# Tuning an antibody against a Muldoonvirus phage protein

The starting design is an antibody Fv set against a phage protein from Muldoonvirus, possibly just one domain of it. Structure-based predictions, rather than experiments, supply every pose and binding effect here.

Target: MSSKLNVRKFGIVKLKEMSDNAWLNIAGIDATSSTGIKLKKLEGQLIEDAVVFDEYDDGIYLDTWVDARALGAYCLPFSFFEVVSGEVE

Starting design: VH: EVQLVESGAEVKKPGASVKVSCKASGYTSTDVNMHWVRQAPGQRLEWMGWINLDDGQTKYSQKFQDRVTITRDTSASTAYMELSSLRSEDTAIYYCAREPEYEDEDDISDNFGEPAYWGQGTLVTVSS VL: QSALTQPASVSGSPGQSITISCTGTSSDIGRGDDVSWFQQHPGKAPKLMLYDVSKRASGVSSRFSGSKSGNTASLTISGLQAEDEADYYCSSLAIRGMIVFGGGTKLTVL

Folding the sequences together gives this model.
Amino acid sequence: MSSKLNVRKFGIVKLKEMSDNAWLNIAGIDATSSTGIKLKKLEGQLIEDAVVFDEYDDGIYLDTWVDARALGAYCLPFSFFEVVSGEVE
Amino acid sequence: EVQLVESGAEVKKPGASVKVSCKASGYTSTDVNMHWVRQAPGQRLEWMGWINLDDGQTKYSQKFQDRVTITRDTSASTAYMELSSLRSEDTAIYYCAREPEYEDEDDISDNFGEPAYWGQGTLVTVSS
Amino acid sequence: QSALTQPASVSGSPGQSITISCTGTSSDIGRGDDVSWFQQHPGKAPKLMLYDVSKRASGVSSRFSGSKSGNTASLTISGLQAEDEADYYCSSLAIRGMIVFGGGTKLTVL
């Protein structure tokens, strides 16, 4: 069954302004879609209580993602974020 | 009132695939999620995934991600769930469930509602 | 994706109050306020009763209330009635965009 997630927690991160190509090719999100438009409104904003976790497929690392209340049901690549407040426990 | 009507019961053999449809009416916005949830006889509810009906973004349960595909056809007001490589333990009632319209559509943190409207359920029986 | 922990059953008499607990982790119940409760009568689809921890769905009696503390959410039914006899499920939005259901609680009204 599923194993425990290996997560890291940061007090504050900042969502960077990213190109439409980065949104599509890295995040898998069409920047012109309803989801993309809403998420891009968070660019430049500080996001509290970020949870960061790695994604694997059959033991092969795929990417590192951020989850936070401000993102609702969506996760974004950790590469889209600048850490502002260091890792917390 | 939002109403969801699912396709009829299915009987399948192990190894086959099944595709259940869910036709919606009575809504005003497609920018909500549609969930698929199953329940084996006498067992608990089990979430399979959701799809945003407007842009087709999906999220799948880890348990099902290798075998489930959720799609929608906005012109037909219909969502679909296809489960492949069926096993006898996939015998269950499969529900579609739609979120209500969000209070603040522009705030992505509010763009997750709980499934308020449920279809009648589709029994899928997998027998050898 | 472990199920949220609910008691297998609870019981109460007409007119009493009962509480059903739903315990998870900081990755689901403790993540935020996206916690819901569903009622399911035999042979029927689930019905949304509460969402966002404590908000009642349309048409749901004020006898149903909800709360959350840490990693545990609670559903309280006051003024228990025979029609409340059903299975009750909690659910939560977890990290990674996952939805987690509880194992369910059978409520018996004696």
């Amino acid at each position: 069954m599923s194993s425990k997630l290996n997560v890291r927690k940061f007090g504050i991160v900042k969502l960077k302004e990213m190109s439409d190509n980065a949104w599509l090719n890295i995040a898998g999100i069409d920047a012109t879609s309803s989801t993309g438009i809403k998420l891009k409104k968070l660019e430049g904003q500080l996001i509290e209580d970020a949870v960061v976790f790695d994604e694997y497929d059959d033991g092969i690392y795929l990417d590192t993602w951020v989850d936070a209340r401000a993102l609702g049901a969506y996760c974004l690549p950790f590469s889209f974020f600048e850490v502002v407040s260091g890792e917390v426990e | 009132e939002v109403q969801l009507v699912e396709s009829g019961a299915e009987v399948k053999k192990p190894g086959a695939s099944v595709k259940v449809s869910c036709k919606a009416s009575g809504y005003t916005s497609t920018d909500v999620n549609m969930h698929w949830v199953r329940q084996a006889p006498g067992q608990r509810l089990e979430w399979m995934g959701w799809i945003n009906l407007d842009d087709g973004q999906t999220k799948y349960s880890q348990k099902f991600q290798d075998r489930v595909t959720i799609t929608r056809d906005t012109s037909a007001s219909t969502a679909y769930m296809e489960l492949s490589s069926l096993r006898s333990e996939d015998t269950a009632i499969y529900y579609c469930a739609r979120e209500p319209e969000y209070e603040d559509e522009d705030d992505i943190s509010d763009n997750f509602g709980e499934p308020a409207y449920w279809g009648q359920g589709t029994l899928v029986t997998v027998s050898s | 994706q472990s199920a949220l922990t609910q008691p297998a059953s609870v019981s109460g008499s007409p007119g009493q109050s009962i509480t059903i607990s739903c315990t998870g982790t900081s990755s689901d119940i403790g993540r935020g306020d996206d916690v819901s409760w569903f009622q399911q009568h035999p042979g029927k689809a689930p019905k949304l009763m509460l969402y966002d921890v404590s908000k009642r769905a349309s048409g749901v009696s004020s006898r149903f209330s909800g709360s959350k503390s840490g990693n545990t959410a609670s559903l309280t039914i006051s003024g228990l009635q025979a029609e409340d006899e059903a299975d009750y499920y909690c659910s939560s939005l977890a990290i990674r965009g996952m939805i987690v259901f509880g194992g369910g609680t059978k409520l018996t009204v004696l």

Numbering is sequential along each chain. Heavy-chain CDR-H2 meets the target's S33 to T35, while CDR-H3 lies against helical K38, L39, K41 and L71. The light chain covers the target's D67 to A73. Each variant is built on the best design so far, the template.

## Heavy-chain W50M, light-chain G32A and M98Q

Heavy-chain W50 rests against the target's Y74. Light-chain G32 grazes the target's R69, and M98 has no steady contact. The variant shows far better predicted binding and becomes the template.

M50 only brushes the target's A73, Q98 stays unengaged, and A32's methyl meets the target's R69. Light-chain R96 gains a backbone hydrogen bond to target D67, while heavy-chain F112 leaves A73. A snugger light-chain fit may help, though no mutation is isolated.

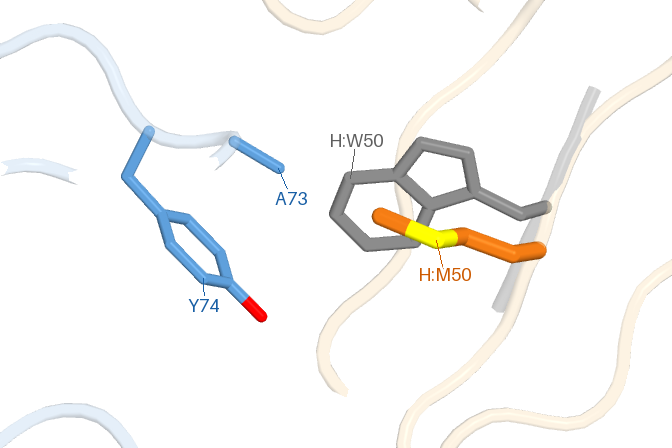
Heavy-chain W50M near target A73 and Y74, with the old side chain gray, the new orange and target residues blue. Dashes in these pictures mark polar contacts in a single prediction; some don't hold up in repeat predictions, and the text doesn't count them.

## Heavy-chain N111K, light-chain R31Y and R96T

Heavy-chain N111 hydrogen-bonds to target K38. Light-chain R31 salt-bridges target D67 and bonds to the A68 and G72 backbone; R96 touches target L5, F53 and D67. In predicted binding, this variant is far inferior to the template.

No reliable pose emerges. Removing both arginines near an aspartate, while putting lysine beside lysine, plausibly spoils the charge match.

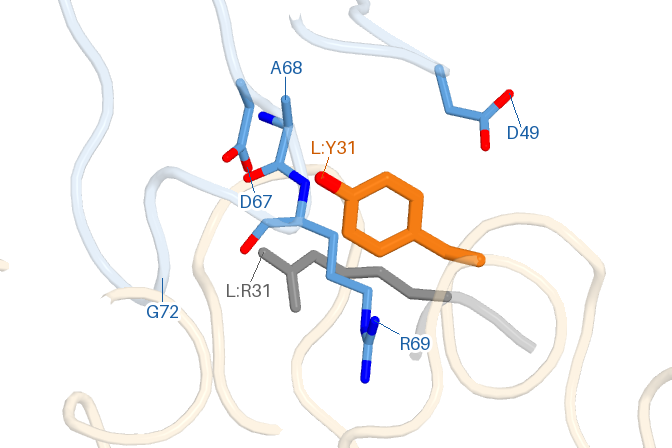
Light-chain R31Y near target D67, A68, R69 and G72.

## Heavy-chain D55S and I108M

D55 hydrogen-bonds along the target's S33 to T35, and I108 nestles among its K38, L39, L71 and Y74. The pair is predicted to make a far looser binder.

The model cannot place it confidently. Serine lacks the carboxylate's reach and charge, and flexible methionine may fit less neatly than branched isoleucine.

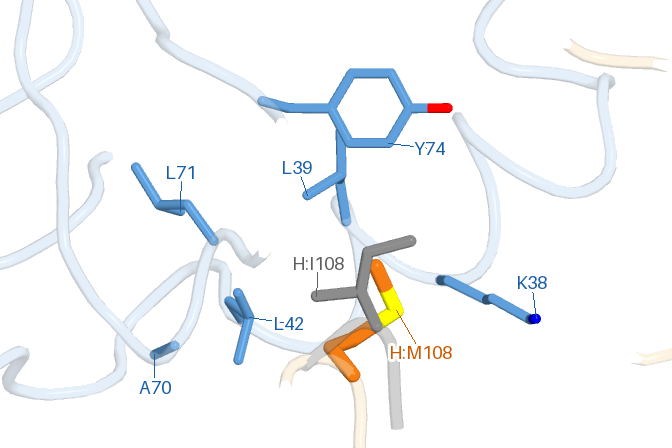
Heavy-chain I108M among target K38, L39, L71 and Y74.

## Heavy-chain D55L and D106T

D55 holds the target's S33 to T35, and D106 salt-bridges its K41. If both mutations are introduced, the forecast is severe impairment.

The pose becomes uncertain. Leucine's side chain cannot hydrogen-bond and threonine is uncharged, so two polar anchors presumably go together.

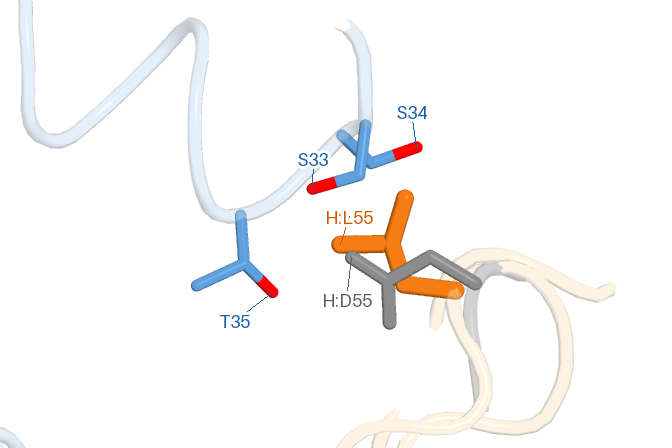
Heavy-chain D55L overlaid on the template's pose, beside target S33, S34 and T35.

## Heavy-chain I108T and N111D, light-chain L93I

Heavy-chain I108 occupies the patch around target L39, with N111 at target K38; light-chain L93 touches target A73. Here the computed verdict is strongly unfavorable.

No dependable pose is found. Small, polar threonine may cover the hydrophobic patch poorly, although the other mutations could contribute.

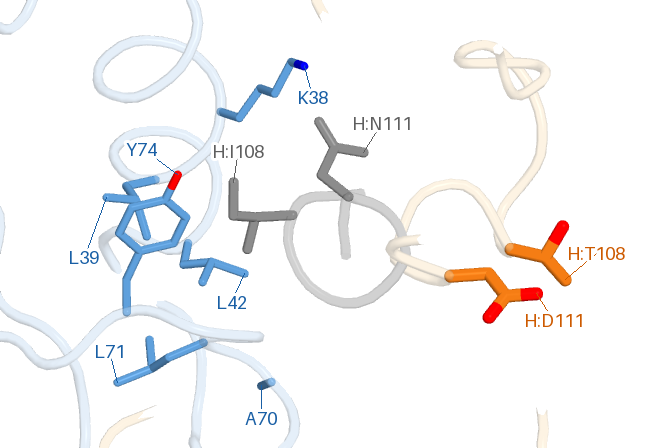
Heavy-chain I108T and N111D overlaid on the template's pose, near target K38, L39, L71 and Y74.

## Heavy-chain D55G and E105W

D55 bonds to the target's S33 to T35, while E105's backbone bonds to its K38. With these mutations, predicted binding falls far below the template's.

Placement is again unresolved. Glycine removes D55's side chain outright, and bulky tryptophan may disturb CDR-H3.

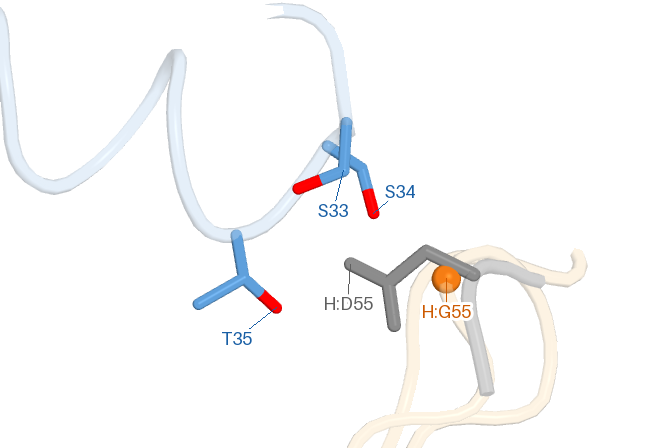
Heavy-chain D55G beside target S33, S34 and T35.

## Heavy-chain D31Q and S109D

D31 salt-bridges the target's K38, and S109 sits against its A70. The variant shows much poorer modelled binding.

Q31 merely skims target K38, and D109 forms no salt bridge with nearby R69. Despite some new contacts elsewhere, heavy-chain E105 and N111 also lose their hydrogen bonds to K38. A weakened hold on that lysine is a plausible cause.

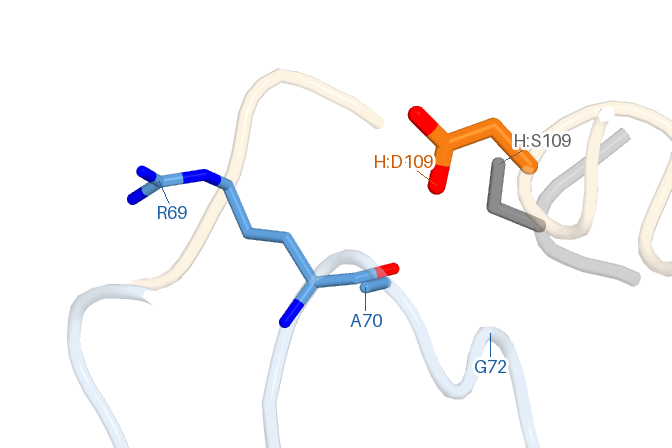
Heavy-chain S109D near target R69, A70 and G72.

## Heavy-chain Q57M and F112I

Q57 touches the target's T35, and F112 now lacks a steady contact. For predicted binding, this pair is superior to the template and is carried forward.

M57 spans target I29, T35 and Y74, and I112 meets G72 and A73. Heavy-chain K59 gains a bond to the target's A73 backbone, while N111 releases K38. Broader nonpolar packing probably outweighs that loss.

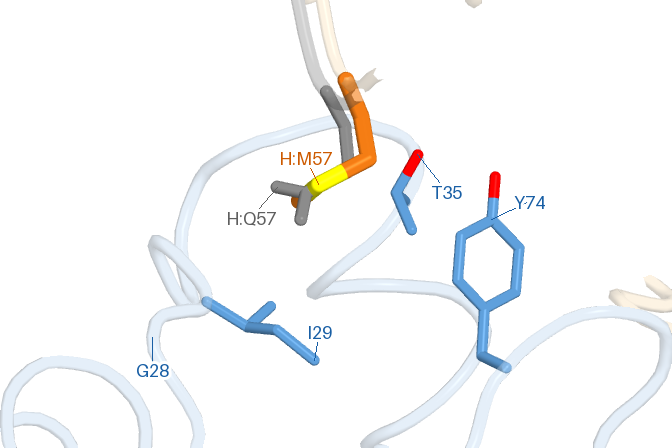
Heavy-chain Q57M near target I29, T35 and Y74.

## Heavy-chain D55G, light-chain R31I and G97R

Heavy-chain D55 grips target S33 and T35. Light-chain R31 bonds to target D67, A68 and G72, and G97 grazes D67 and A73. The computed result is a far looser binder.

No convincing pose remains, probably because each chain surrenders a hydrogen-bonding anchor.

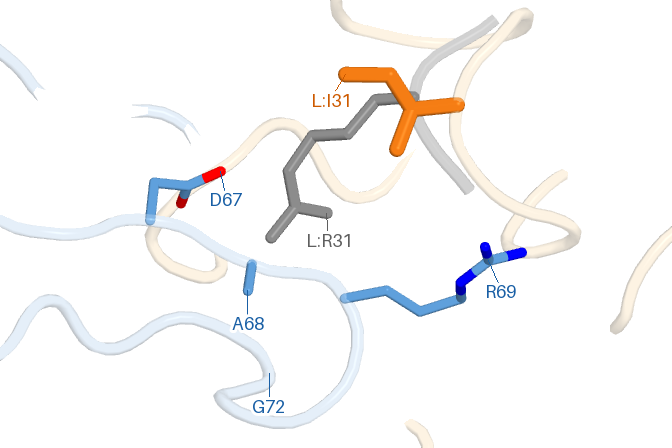
Light-chain R31I overlaid on the template's pose, near target D67, A68 and G72.

## Heavy-chain D54E, light-chain G97S

Heavy-chain D54 hydrogen-bonds to target S34, and light-chain G97 lies lightly against target D67 and A73. Introducing both is expected to impair binding greatly.

E54 keeps its charge but loses the bond, suggesting that length matters. S97 bonds to the target's A73 backbone, but heavy-chain K59 loses its own bond there, and D55 loses its bond to target S33.

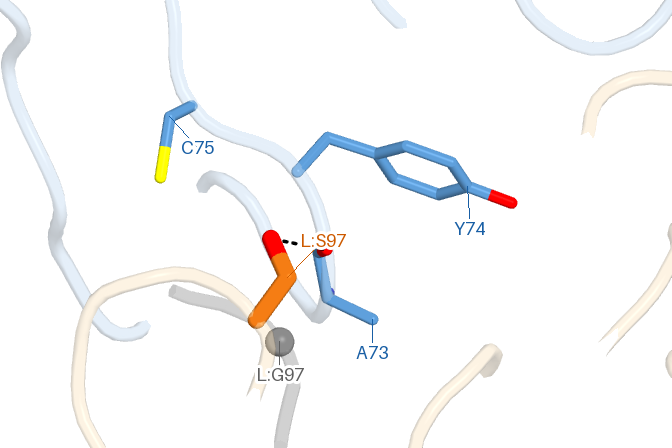
Light-chain G97S beside target A73, Y74 and C75.

## Light-chain I95L and G97S

I95 touches the target's D67, and G97 skims its D67 and A73. The predicted verdict on binding is unfavorable.

L95 adds contact with target L5 and V51, and S97 again replaces heavy-chain K59 at the target's A73 backbone. Light-chain R31, however, loses its bonds to target A68 and G72, which may cost more than the packing earns.

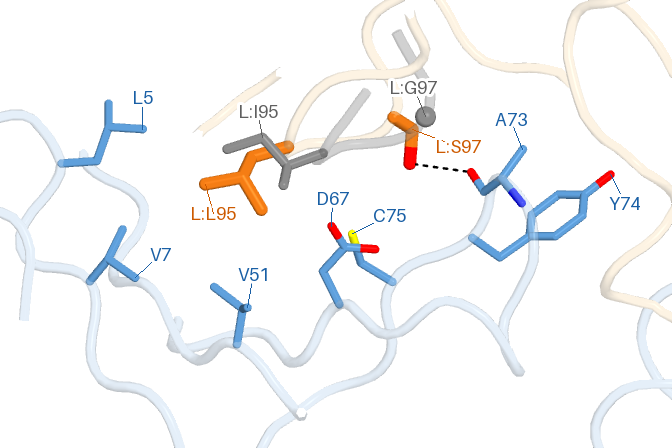
Light-chain I95L and G97S near target L5, V51, D67 and A73.

## Heavy-chain E105Q and P115F

E105 bonds to target K38 through its backbone, and P115 has no steady target contact. Together the mutations raise predicted binding, giving a new template.

Q105 keeps the backbone bond, which needs no side-chain charge, and F115 stays off the target. The contacts do not explain the gain.

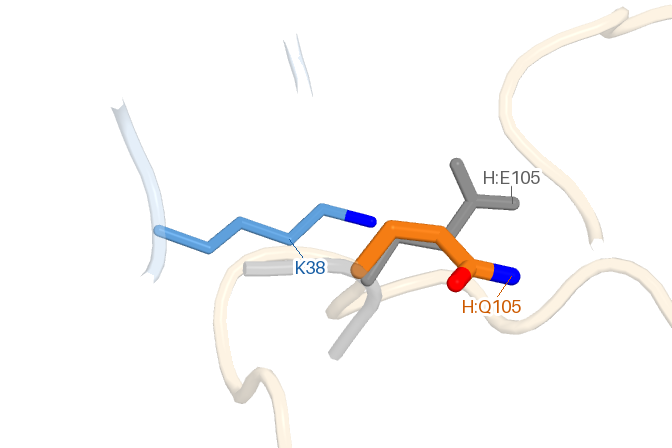
Heavy-chain E105Q beside target K38.

## Heavy-chain M57L, light-chain R31N

Heavy-chain M57 spans target I29, T35 and Y74, while light-chain R31 ties down target D67, A68 and G72. This variant shows poorer predicted binding.

L57 no longer reaches target I29, and N31 only brushes target R69, with the salt bridge and backbone bonds gone. Both replacements seem too short.

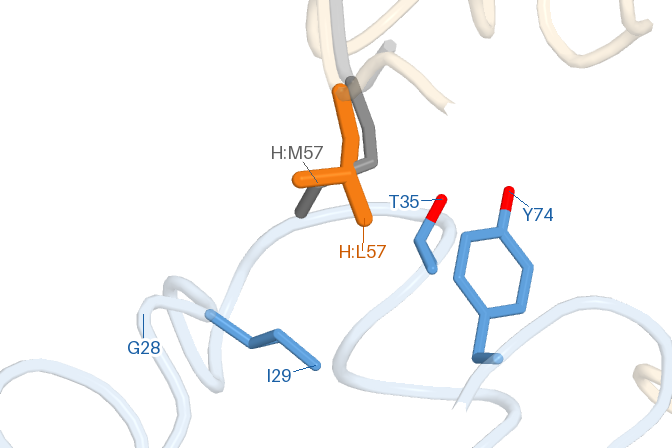
Heavy-chain M57L near target I29, T35 and Y74.

## Heavy-chain D54T, M57V and I108F

D54 bonds to target S34, M57 covers target I29, T35 and Y74, and I108 fills the patch around target L39 and L71. In modelled binding, the trio is far inferior to the template.

T54 loses its hydrogen bond, V57 retains only target T35, and F108 misses target L71. Hydrophobicity alone apparently cannot replace the right shape.

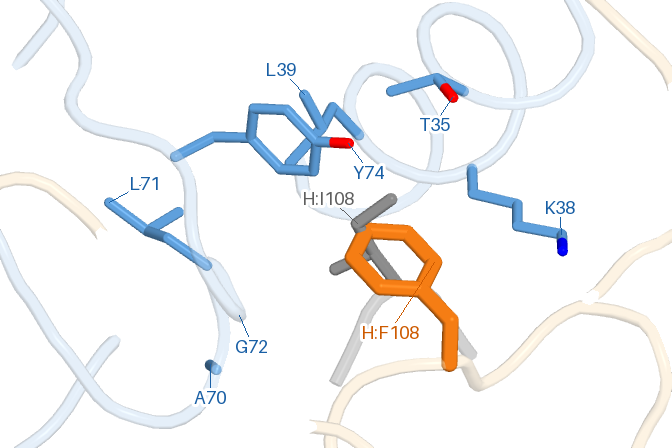
Heavy-chain I108F near target K38, L39, L71 and Y74.

## Heavy-chain Q105K, light-chain G97Y

Heavy-chain Q105 has a backbone bond to target K38, and light-chain G97 grazes target D67 and A73. The prediction is a much looser binder.

K105 loses that bond, perhaps through repulsion between lysines. Y97 settles against target G72 and A73, but heavy-chain D55 loses bonds to target S33 and S34, and M57 leaves I29. The added bulk may shift the fit.

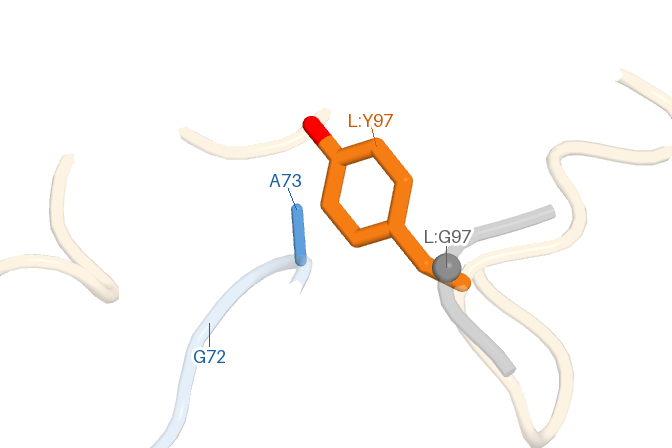
Light-chain G97Y beside target G72 and A73.

## Heavy-chain D31N, light-chain R31K and L93T

Heavy-chain D31 pairs with target K38. Light-chain R31 bonds to target D67, A68 and G72, and L93 touches target G72 and A73. With all three replaced, binding is predicted to suffer badly.

Neutral N31 loses its salt bridge, and T93 disengages. K31 still pairs with target D67 but misses the backbone bonds, suggesting that arginine's guanidinium offers more than charge.

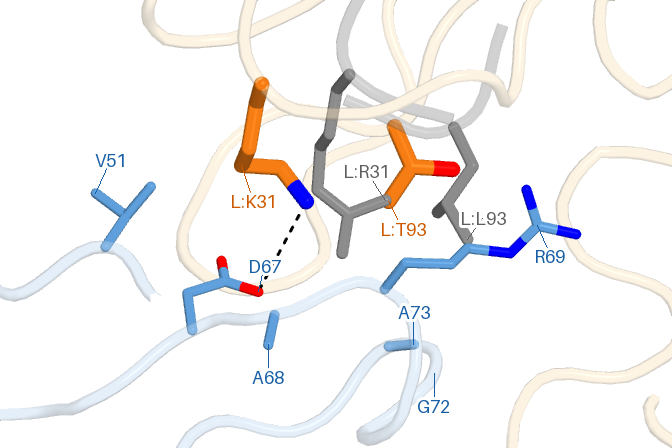
Light-chain R31K and L93T near target D67, A68, G72 and A73.

## What this target wants

The best design carries heavy-chain W50M, Q57M, E105Q, F112I and P115F, plus light-chain G32A and M98Q. It has a confidently modelled interface and far better predicted binding than the start.

Final design: VH: EVQLVESGAEVKKPGASVKVSCKASGYTSTDVNMHWVRQAPGQRLEWMGMINLDDGMTKYSQKFQDRVTITRDTSASTAYMELSSLRSEDTAIYYCAREPEYEDQDDISDNIGEFAYWGQGTLVTVSS VL: QSALTQPASVSGSPGQSITISCTGTSSDIGRADDVSWFQQHPGKAPKLMLYDVSKRASGVSSRFSGSKSGNTASLTISGLQAEDEADYYCSSLAIRGQIVFGGGTKLTVL

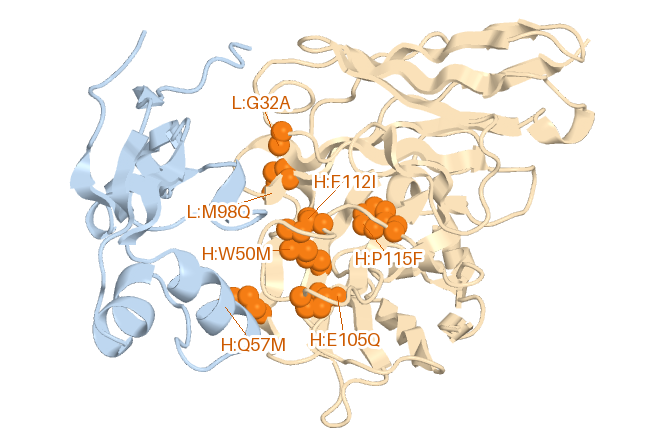
The final complex, with the target pale blue, the binder pale orange and mutated side chains as orange spheres.

Since mutations come in groups, individual preferences are inferences. The predictions favor heavy-chain aspartates at 54 and 55 for the target's S33 to T35, and at 31 and 106 for its K38 and K41. They favor light-chain arginine at 31, reaching both target D67 and the nearby backbone.

For packing, they favor heavy-chain I108 at target L39 and L71, long M57 across target I29 and Y74, and heavy-chain I112 with light-chain L93 over target G72 and A73. Light-chain A32, I95 and R96 complete the edge at target R69, V51 and F53.

The predictions argue against neutralizing or resizing the charged anchors, placing lysine near target K38, or enlarging light-chain G97. Extra contacts seem of little use when they cost an established hydrogen-bond network.